Interviewer: The target is a putative bacterial pre-16S rRNA nuclease, with this sequence: MTVDFARRRGRVLGVDLGLQRTGLALSDELGLTTRGLDNLVPRSRAEDVAFLVALCREHGVVDVAVGLPLMPRSGDDSPMARRARGFAAALDDALKAAGLDVFVHLVDERGTSKEAAQRLVASDTKKRRRKELIDSEAARLLTEDVLARRR

The starting design is a 66-residue minibinder: MKKLSKKEKEILKKVFIANTKILNAVFALKTLARAKGASPEEEKFFESFEKNFDKSQKKMTKLLLA

Predicted structure:
Amino acid sequence: MTVDFARRRGRVLGVDLGLQRTGLALSDELGLTTRGLDNLVPRSRAEDVAFLVALCREHGVVDVAVGLPLMPRSGDDSPMARRARGFAAALDDALKAAGLDVFVHLVDERGTSKEAAQRLVASDTKKRRRKELIDSEAARLLTEDVLARRR
Amino acid sequence: MKKLSKKEKEILKKVFIANTKILNAVFALKTLARAKGASPEEEKFFESFEKNFDKSQKKMTKLLLA
């Protein structure tokens, strides 16, 4: 029995945790593209984890990218980064309990995908109308980061 | 379905990628429309577009994997 990451096939699910909305994105089966999914409105951690486990089963997800929003300069955990670590651990446990062969990755968001997306949107005074775009775009960029690691 | 040549698969990959870019643009439109209270007609358009995208992506995936 062998797991060869160079031959890993299946979708990547991107997860950008937030207090009001969790951004979601999904790759195609071939690892060529990413698309946004409708945001998840957070409930309890257990409920959100159960929803993501079901999504992974439904779409044949083999990797989950959970954003890790470290403090920009220090690299210390922000409160949201601590929440992301706890969420990722719970998700990993639940995926294993469900018998799914899925790897959970914490993806450092500093100076890369999410910060760049937030900077572009922060220049726009129509913040409410664009917030859902930020969340789903950030999730897509997390998904692409994990896909790039396969290449 | 016929097995595609290497060149035909390369062209189809370009179509596959372009199709997803269109979906991502439609998703952005859906998000903006919902912020304003999307009408039932707008919601039906987005749902239909996404359903058609899923169908075409499945077909292209089969051709690319064949």

How does it sit?

Designer: Its first helix lies along target residues L30 to D38, a loop and strand, and reaches the helix bearing R129 and L133. Its second helix meets target R35 and L30. Every structure and outcome here is a computer prediction, with no laboratory measurement behind it. Each variant is compared with the parent sequence, the best design so far.

Interviewer: Take the binder mutations F27W, F53P and L65S together. F27 rests against target G36, L37, D38 and S136, F53 against R35, and L65 against L30.

Designer: Computed binding goes down sharply, and no reliable complex emerges. Tryptophan may crowd its site, proline disrupts helices, and serine gives up hydrophobic contact, so any could be responsible.

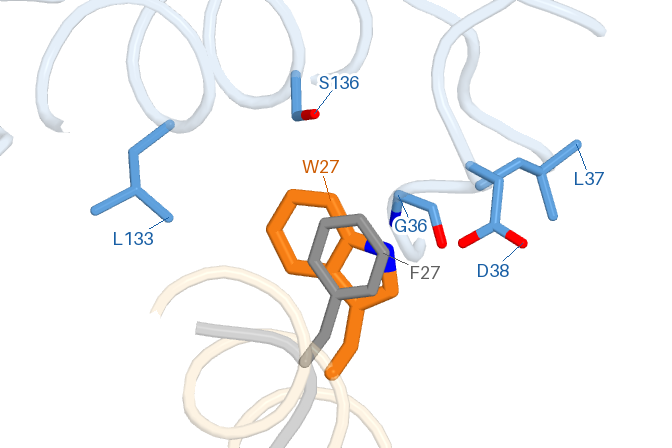
F27W beside target G36, L37, D38, L133 and S136, with the old side chain gray, the new one orange and target residues blue. Dashes in these pictures mark polar contacts in a single prediction; the text counts only contacts that most of the models share.

Interviewer: What about K30R, T31V and L32M? Binder K30 pairs with target D38, T31 touches E132 and L133, and L32 touches R129 and L133.

Designer: This variant ranks lower. Binder V31 keeps threonine's contacts, but R30 loses the salt bridge and M32 only grazes target T125. Those losses may outweigh a new bridge from binder E50 to target R35.

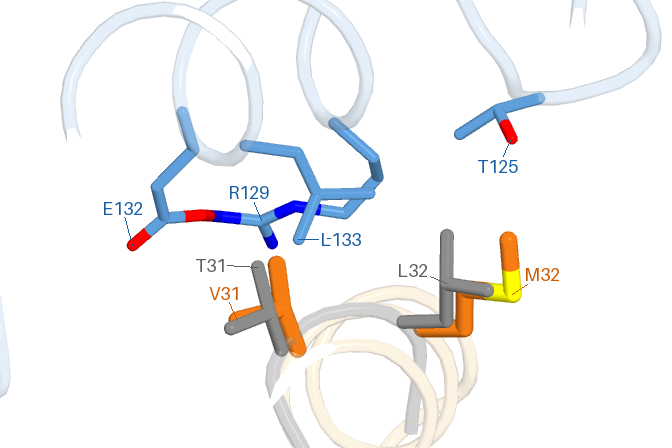
T31V and L32M near target T125, R129, E132 and L133.

Interviewer: And N24I? The asparagine hydrogen-bonds to the backbone of target T34 and leans on R35.

Designer: It is expected to be a far weaker binder, with no dependable placement. Isoleucine's side chain cannot hydrogen-bond, which probably leaves the strand's backbone without a partner.

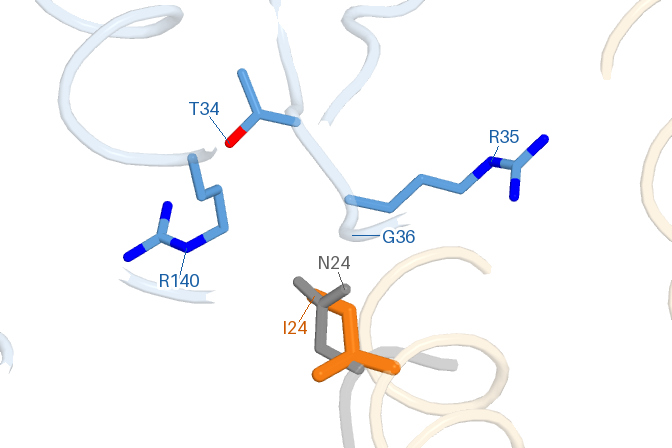
N24I with target T34, R35, G36 and R140.

Interviewer: Q57 only brushes target D28 and T33. What does Q57E do?

Designer: The predicted effect is positive, and this becomes the parent sequence. Glutamate forms a salt bridge with target R11, the likely source of the gain. Binder K36 also moves away from the like-charged target R129, while binder F16 loses touch with target L30.

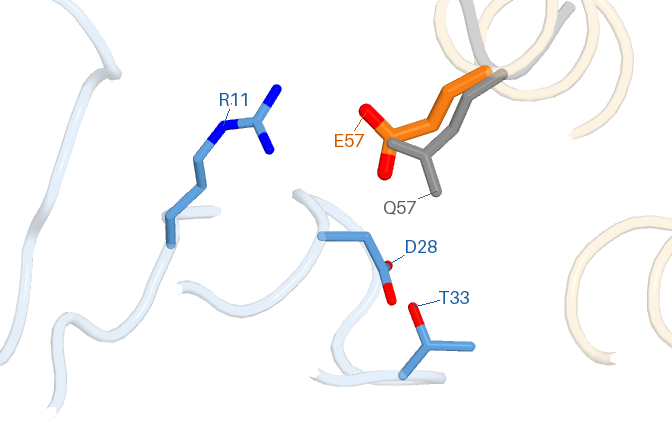
Q57E among target R11, D28 and T33.

Interviewer: How about L64A, where the leucine sits against target L30?

Designer: It is predicted to diminish binding greatly, and the binder's position becomes uncertain. Alanine is presumably too short to cover the target's leucine.

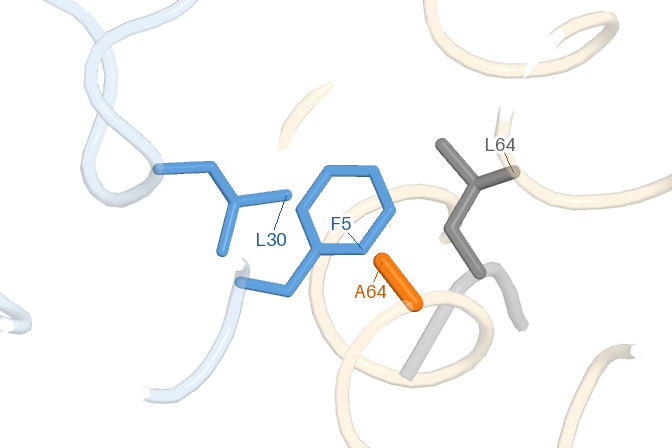
L64A near target F5 and L30.

Interviewer: Consider N24Q, F27L and K58D. N24 bonds to target T34 and touches R35, F27 spans G36 to D38 and S136, and K58 has no lasting partner.

Designer: That ranks much lower. Binder Q24 keeps the backbone bond but not the R35 contact, D58 stays unengaged, and L27 hardly reaches even target G36. I suspect the missing ring, though the mutations aren't separated here.

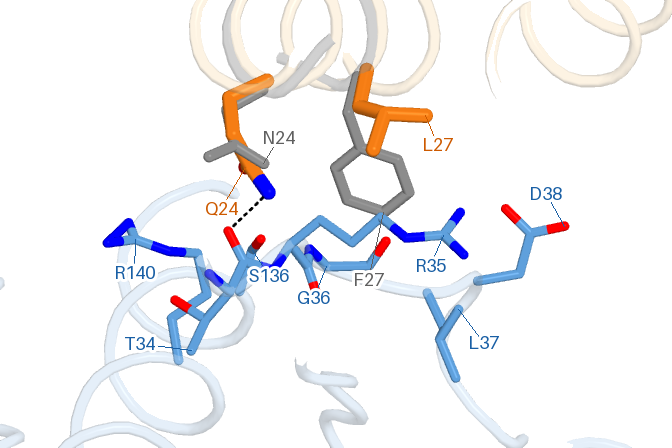
N24Q and F27L by target T34 to D38, S136 and R140.

Interviewer: Suppose F27L and K58D come with F16L instead. F16 lies against target D28, L32 and T33.

Designer: Computed binding falls a long way. Binder L16 keeps only target L32, L27 keeps only G36, and D58 touches nothing steadily. Binder T31 also loses target E132. New contacts from binder K13 to target L32 and binder N24 to the G36 backbone apparently cannot make up for the lost aromatic surface.

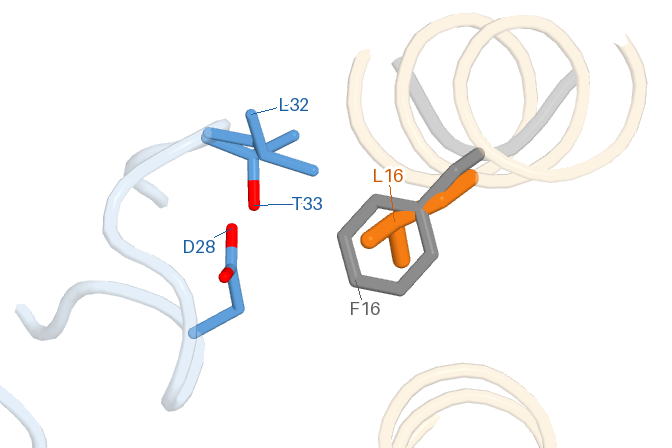
F16L beside target D28, L32 and T33.

Interviewer: What of N24E, F27R and A28D? N24 and F27 hold the target strand, and A28 just skims target L133.

Designer: The predicted effect is strongly negative, with no trustworthy arrangement of the pair. Burying charges against backbone and hydrophobic surface is probably costly, but I can't single one out.

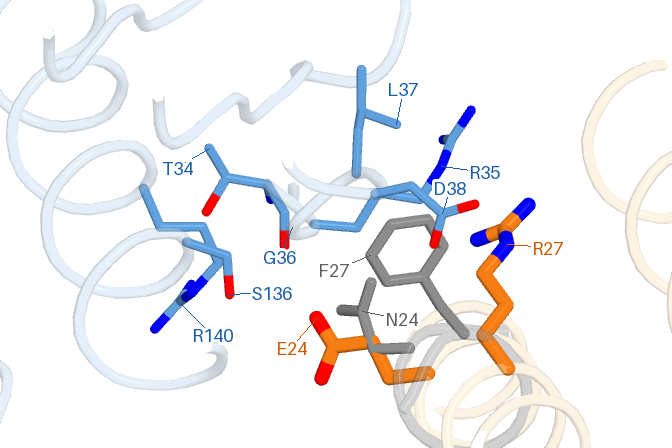
F27R and N24E near target T34 to D38, S136 and R140.

Interviewer: Now N24Q, A25E and T31V. N24 meets target T34 and R35, A25 has no regular contact, and T31 meets E132 and L133.

Designer: This is expected to be a stronger binder, and all three mutations enter the parent sequence. Binder Q24 touches target R35 and bonds to the backbone of G36. Binder E25 bridges to target K127, although it also nears the like-charged D124. V31 keeps its partners, and F27 gains target L133. Both N24Q and T31V appeared in lower-ranking variants, so a combination's result says little about each member.

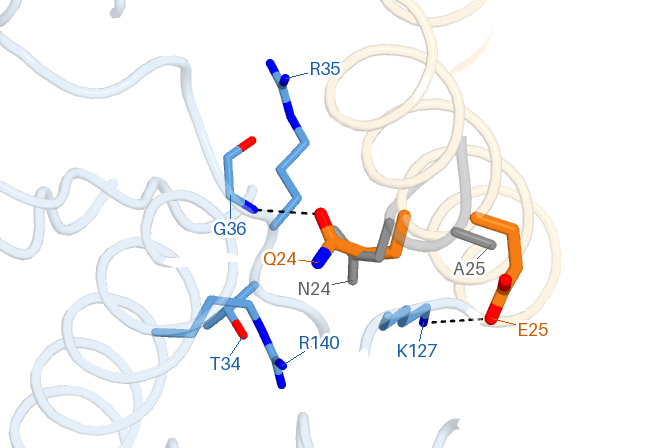
N24Q and A25E with target T34, R35, G36, K127 and R140.

Interviewer: How do A28S, R34I and F53Y fare? Binder A28 now sits on target L133, R34 pairs with D38, and F53 lies on R35.

Designer: Together they are predicted to diminish binding substantially. Binder Y53 stays on target R35, but S28 scarcely meets L133 and I34 cannot form the salt bridge. Those two losses are plausible causes.

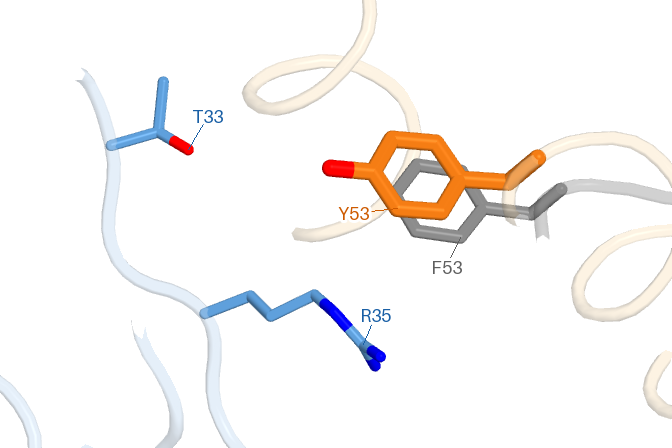
F53Y next to target T33 and R35.

Interviewer: And F27L alone? The ring now touches target G36, L37, D38, L133 and S136.

Designer: Computed binding goes down steeply. Leucine retains only target G36. With the mutation isolated, it seems hydrophobic character is not enough: phenylalanine's broad, flat ring reaches both strand and helix.

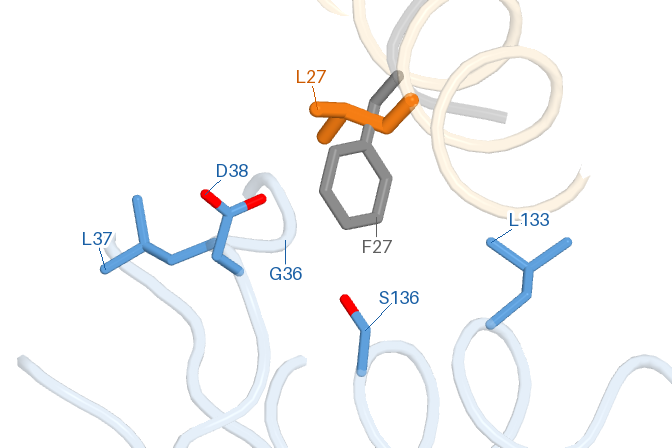
F27L among target G36, L37, D38, L133 and S136.

Interviewer: What happens with F16Y, F27H and F53M? Those rings contact the target loop, the site around G36, and R35, respectively.

Designer: The variant ranks far lower and has no convincing docked structure. Histidine may be too small and polar for position 27, but the other mutations could contribute.

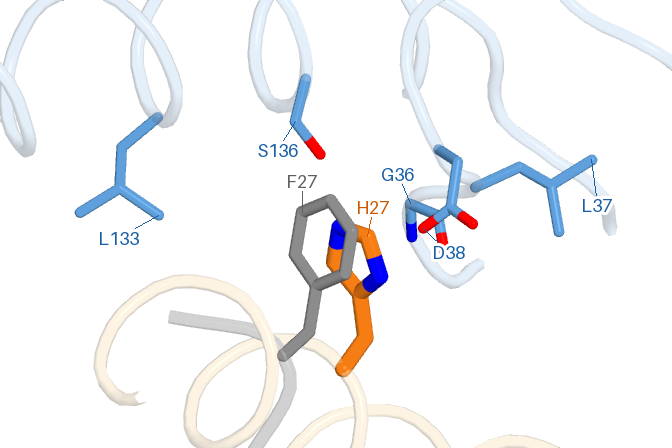
F27H against target G36, L37, D38, L133 and S136.

Interviewer: And F16Y by itself, replacing the ring on target D28, L32 and T33?

Designer: It is expected to be a weaker binder. Tyrosine hydrogen-bonds to target D28, keeps L32 and gains L30, but leaves T33, and binder Q24 loses its bond to target G36. The hydroxyl may shift the binder, so an added hydrogen bond need not be a net gain.

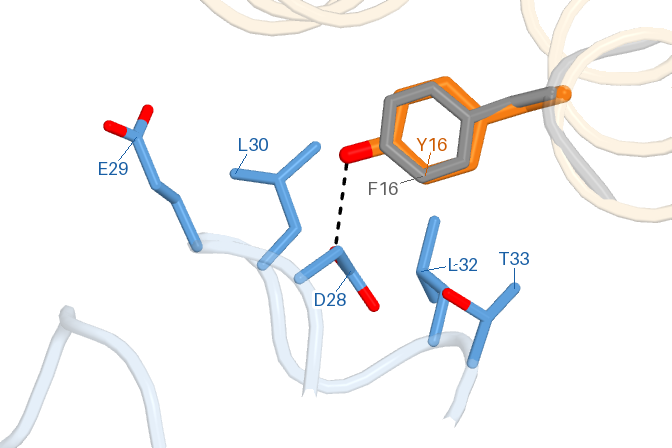
F16Y beside target D28, E29, L30, L32 and T33.

Interviewer: L23 leans on target R35. What about L23F?

Designer: It is predicted to boost binding, and joins the parent sequence. The partner is still target R35, so the contacts alone don't explain it. Perhaps a flat ring covers arginine's side chain better.

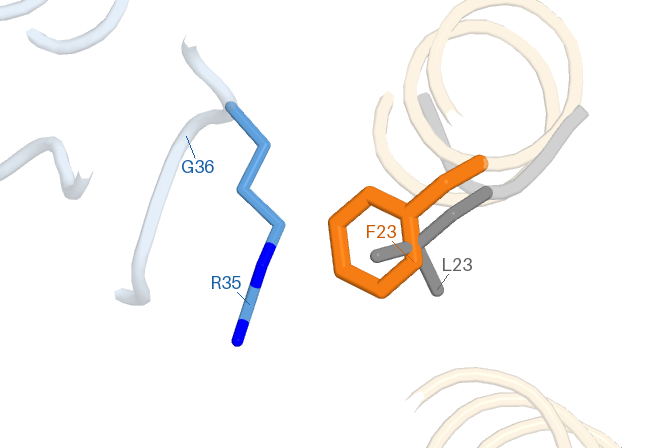
L23F near target R35 and G36.

Interviewer: What does L64A do in this parent sequence, where the leucine still meets target L30?

Designer: Again the predicted effect is strongly negative. This time the complex can be modelled, and alanine barely reaches target L30, supporting the idea that this spot needs bulk.

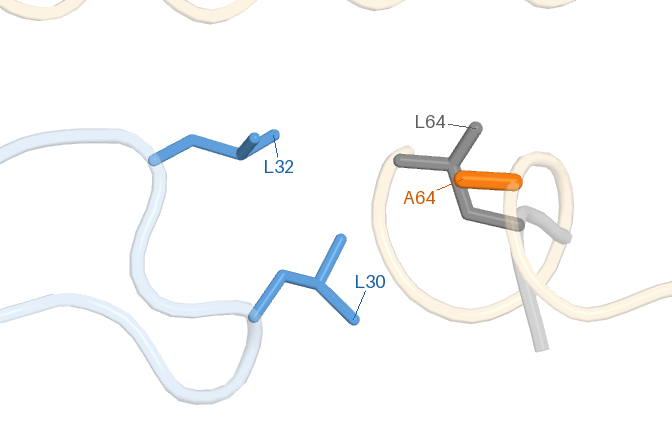
L64A with target L30 and L32.

Interviewer: And E57N, at the salt bridge to target R11?

Designer: Computed binding goes down. Asparagine finds no stable partner, and binder T20 loses its hydrogen bond to target T33. Since glutamine also ranked below glutamate, the charge probably matters.

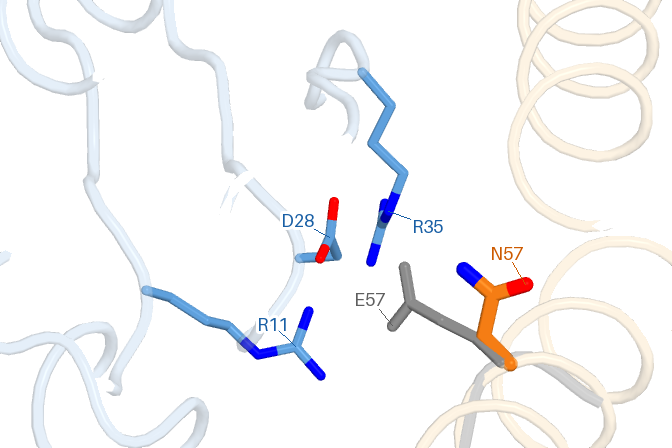
E57N near target R11, D28 and R35.

Interviewer: Take K30R, L32P and E57K. Binder K30 pairs with target D38, L32 touches T125 and R129, and E57 pairs with R11.

Designer: This ranks much lower, with no clear binding position. Proline could distort the first helix, lysine would repel target R11, and arginine at position 30 missed D38 before. Their shares can't be separated.

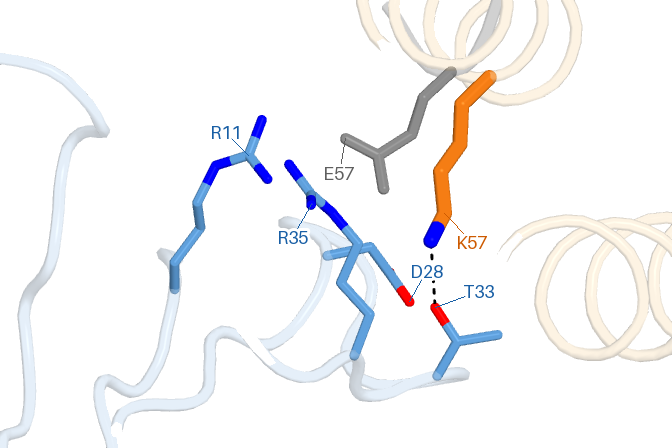
E57K with target R11, D28, T33 and R35.

Interviewer: Which design comes out best overall?

Designer: The one carrying L23F, N24Q, A25E, T31V and Q57E. It ranks far higher than the start, and its interface is predicted with confidence. Its sequence is: MKKLSKKEKEILKKVFIANTKIFQEVFALKVLARAKGASPEEEKFFESFEKNFDKSEKKMTKLLLA

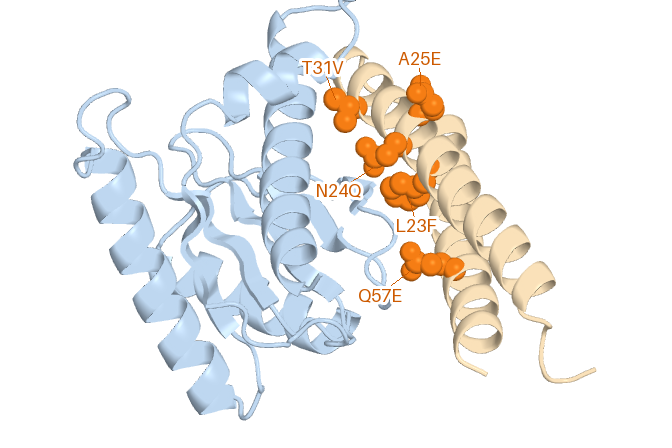
The whole final complex, with the target pale blue, the binder pale orange and side chains that differ from the start as orange spheres.

Interviewer: So what does this target want from a binder?

Designer: The predictions favor phenylalanine at binder position 27, between the target's strand and helix, and at 16, against its loop. They favor leucine at 64 over target L30, phenylalanine at 23 on target R35, and glutamate at 57 facing target R11. Position 24 appears to need an amide, asparagine or glutamine, that bonds to the strand's backbone.

Less directly tested are binder K30 and R34 pairing with target D38, F53 and D54 at target R35, T20 bonding to target T33, and hydrophobic residues at 28, 31 and 32 against the target helix. E25 arrived in a group and holds no steady contact in the final model, so its value is uncertain.

The predictions argue against shrinking positions 27 or 64, tyrosine at 16, isoleucine at 24, and removing the charge at 57. Helix prolines and charges at 27 or 28 also look unfavorable, though they appear only in combinations.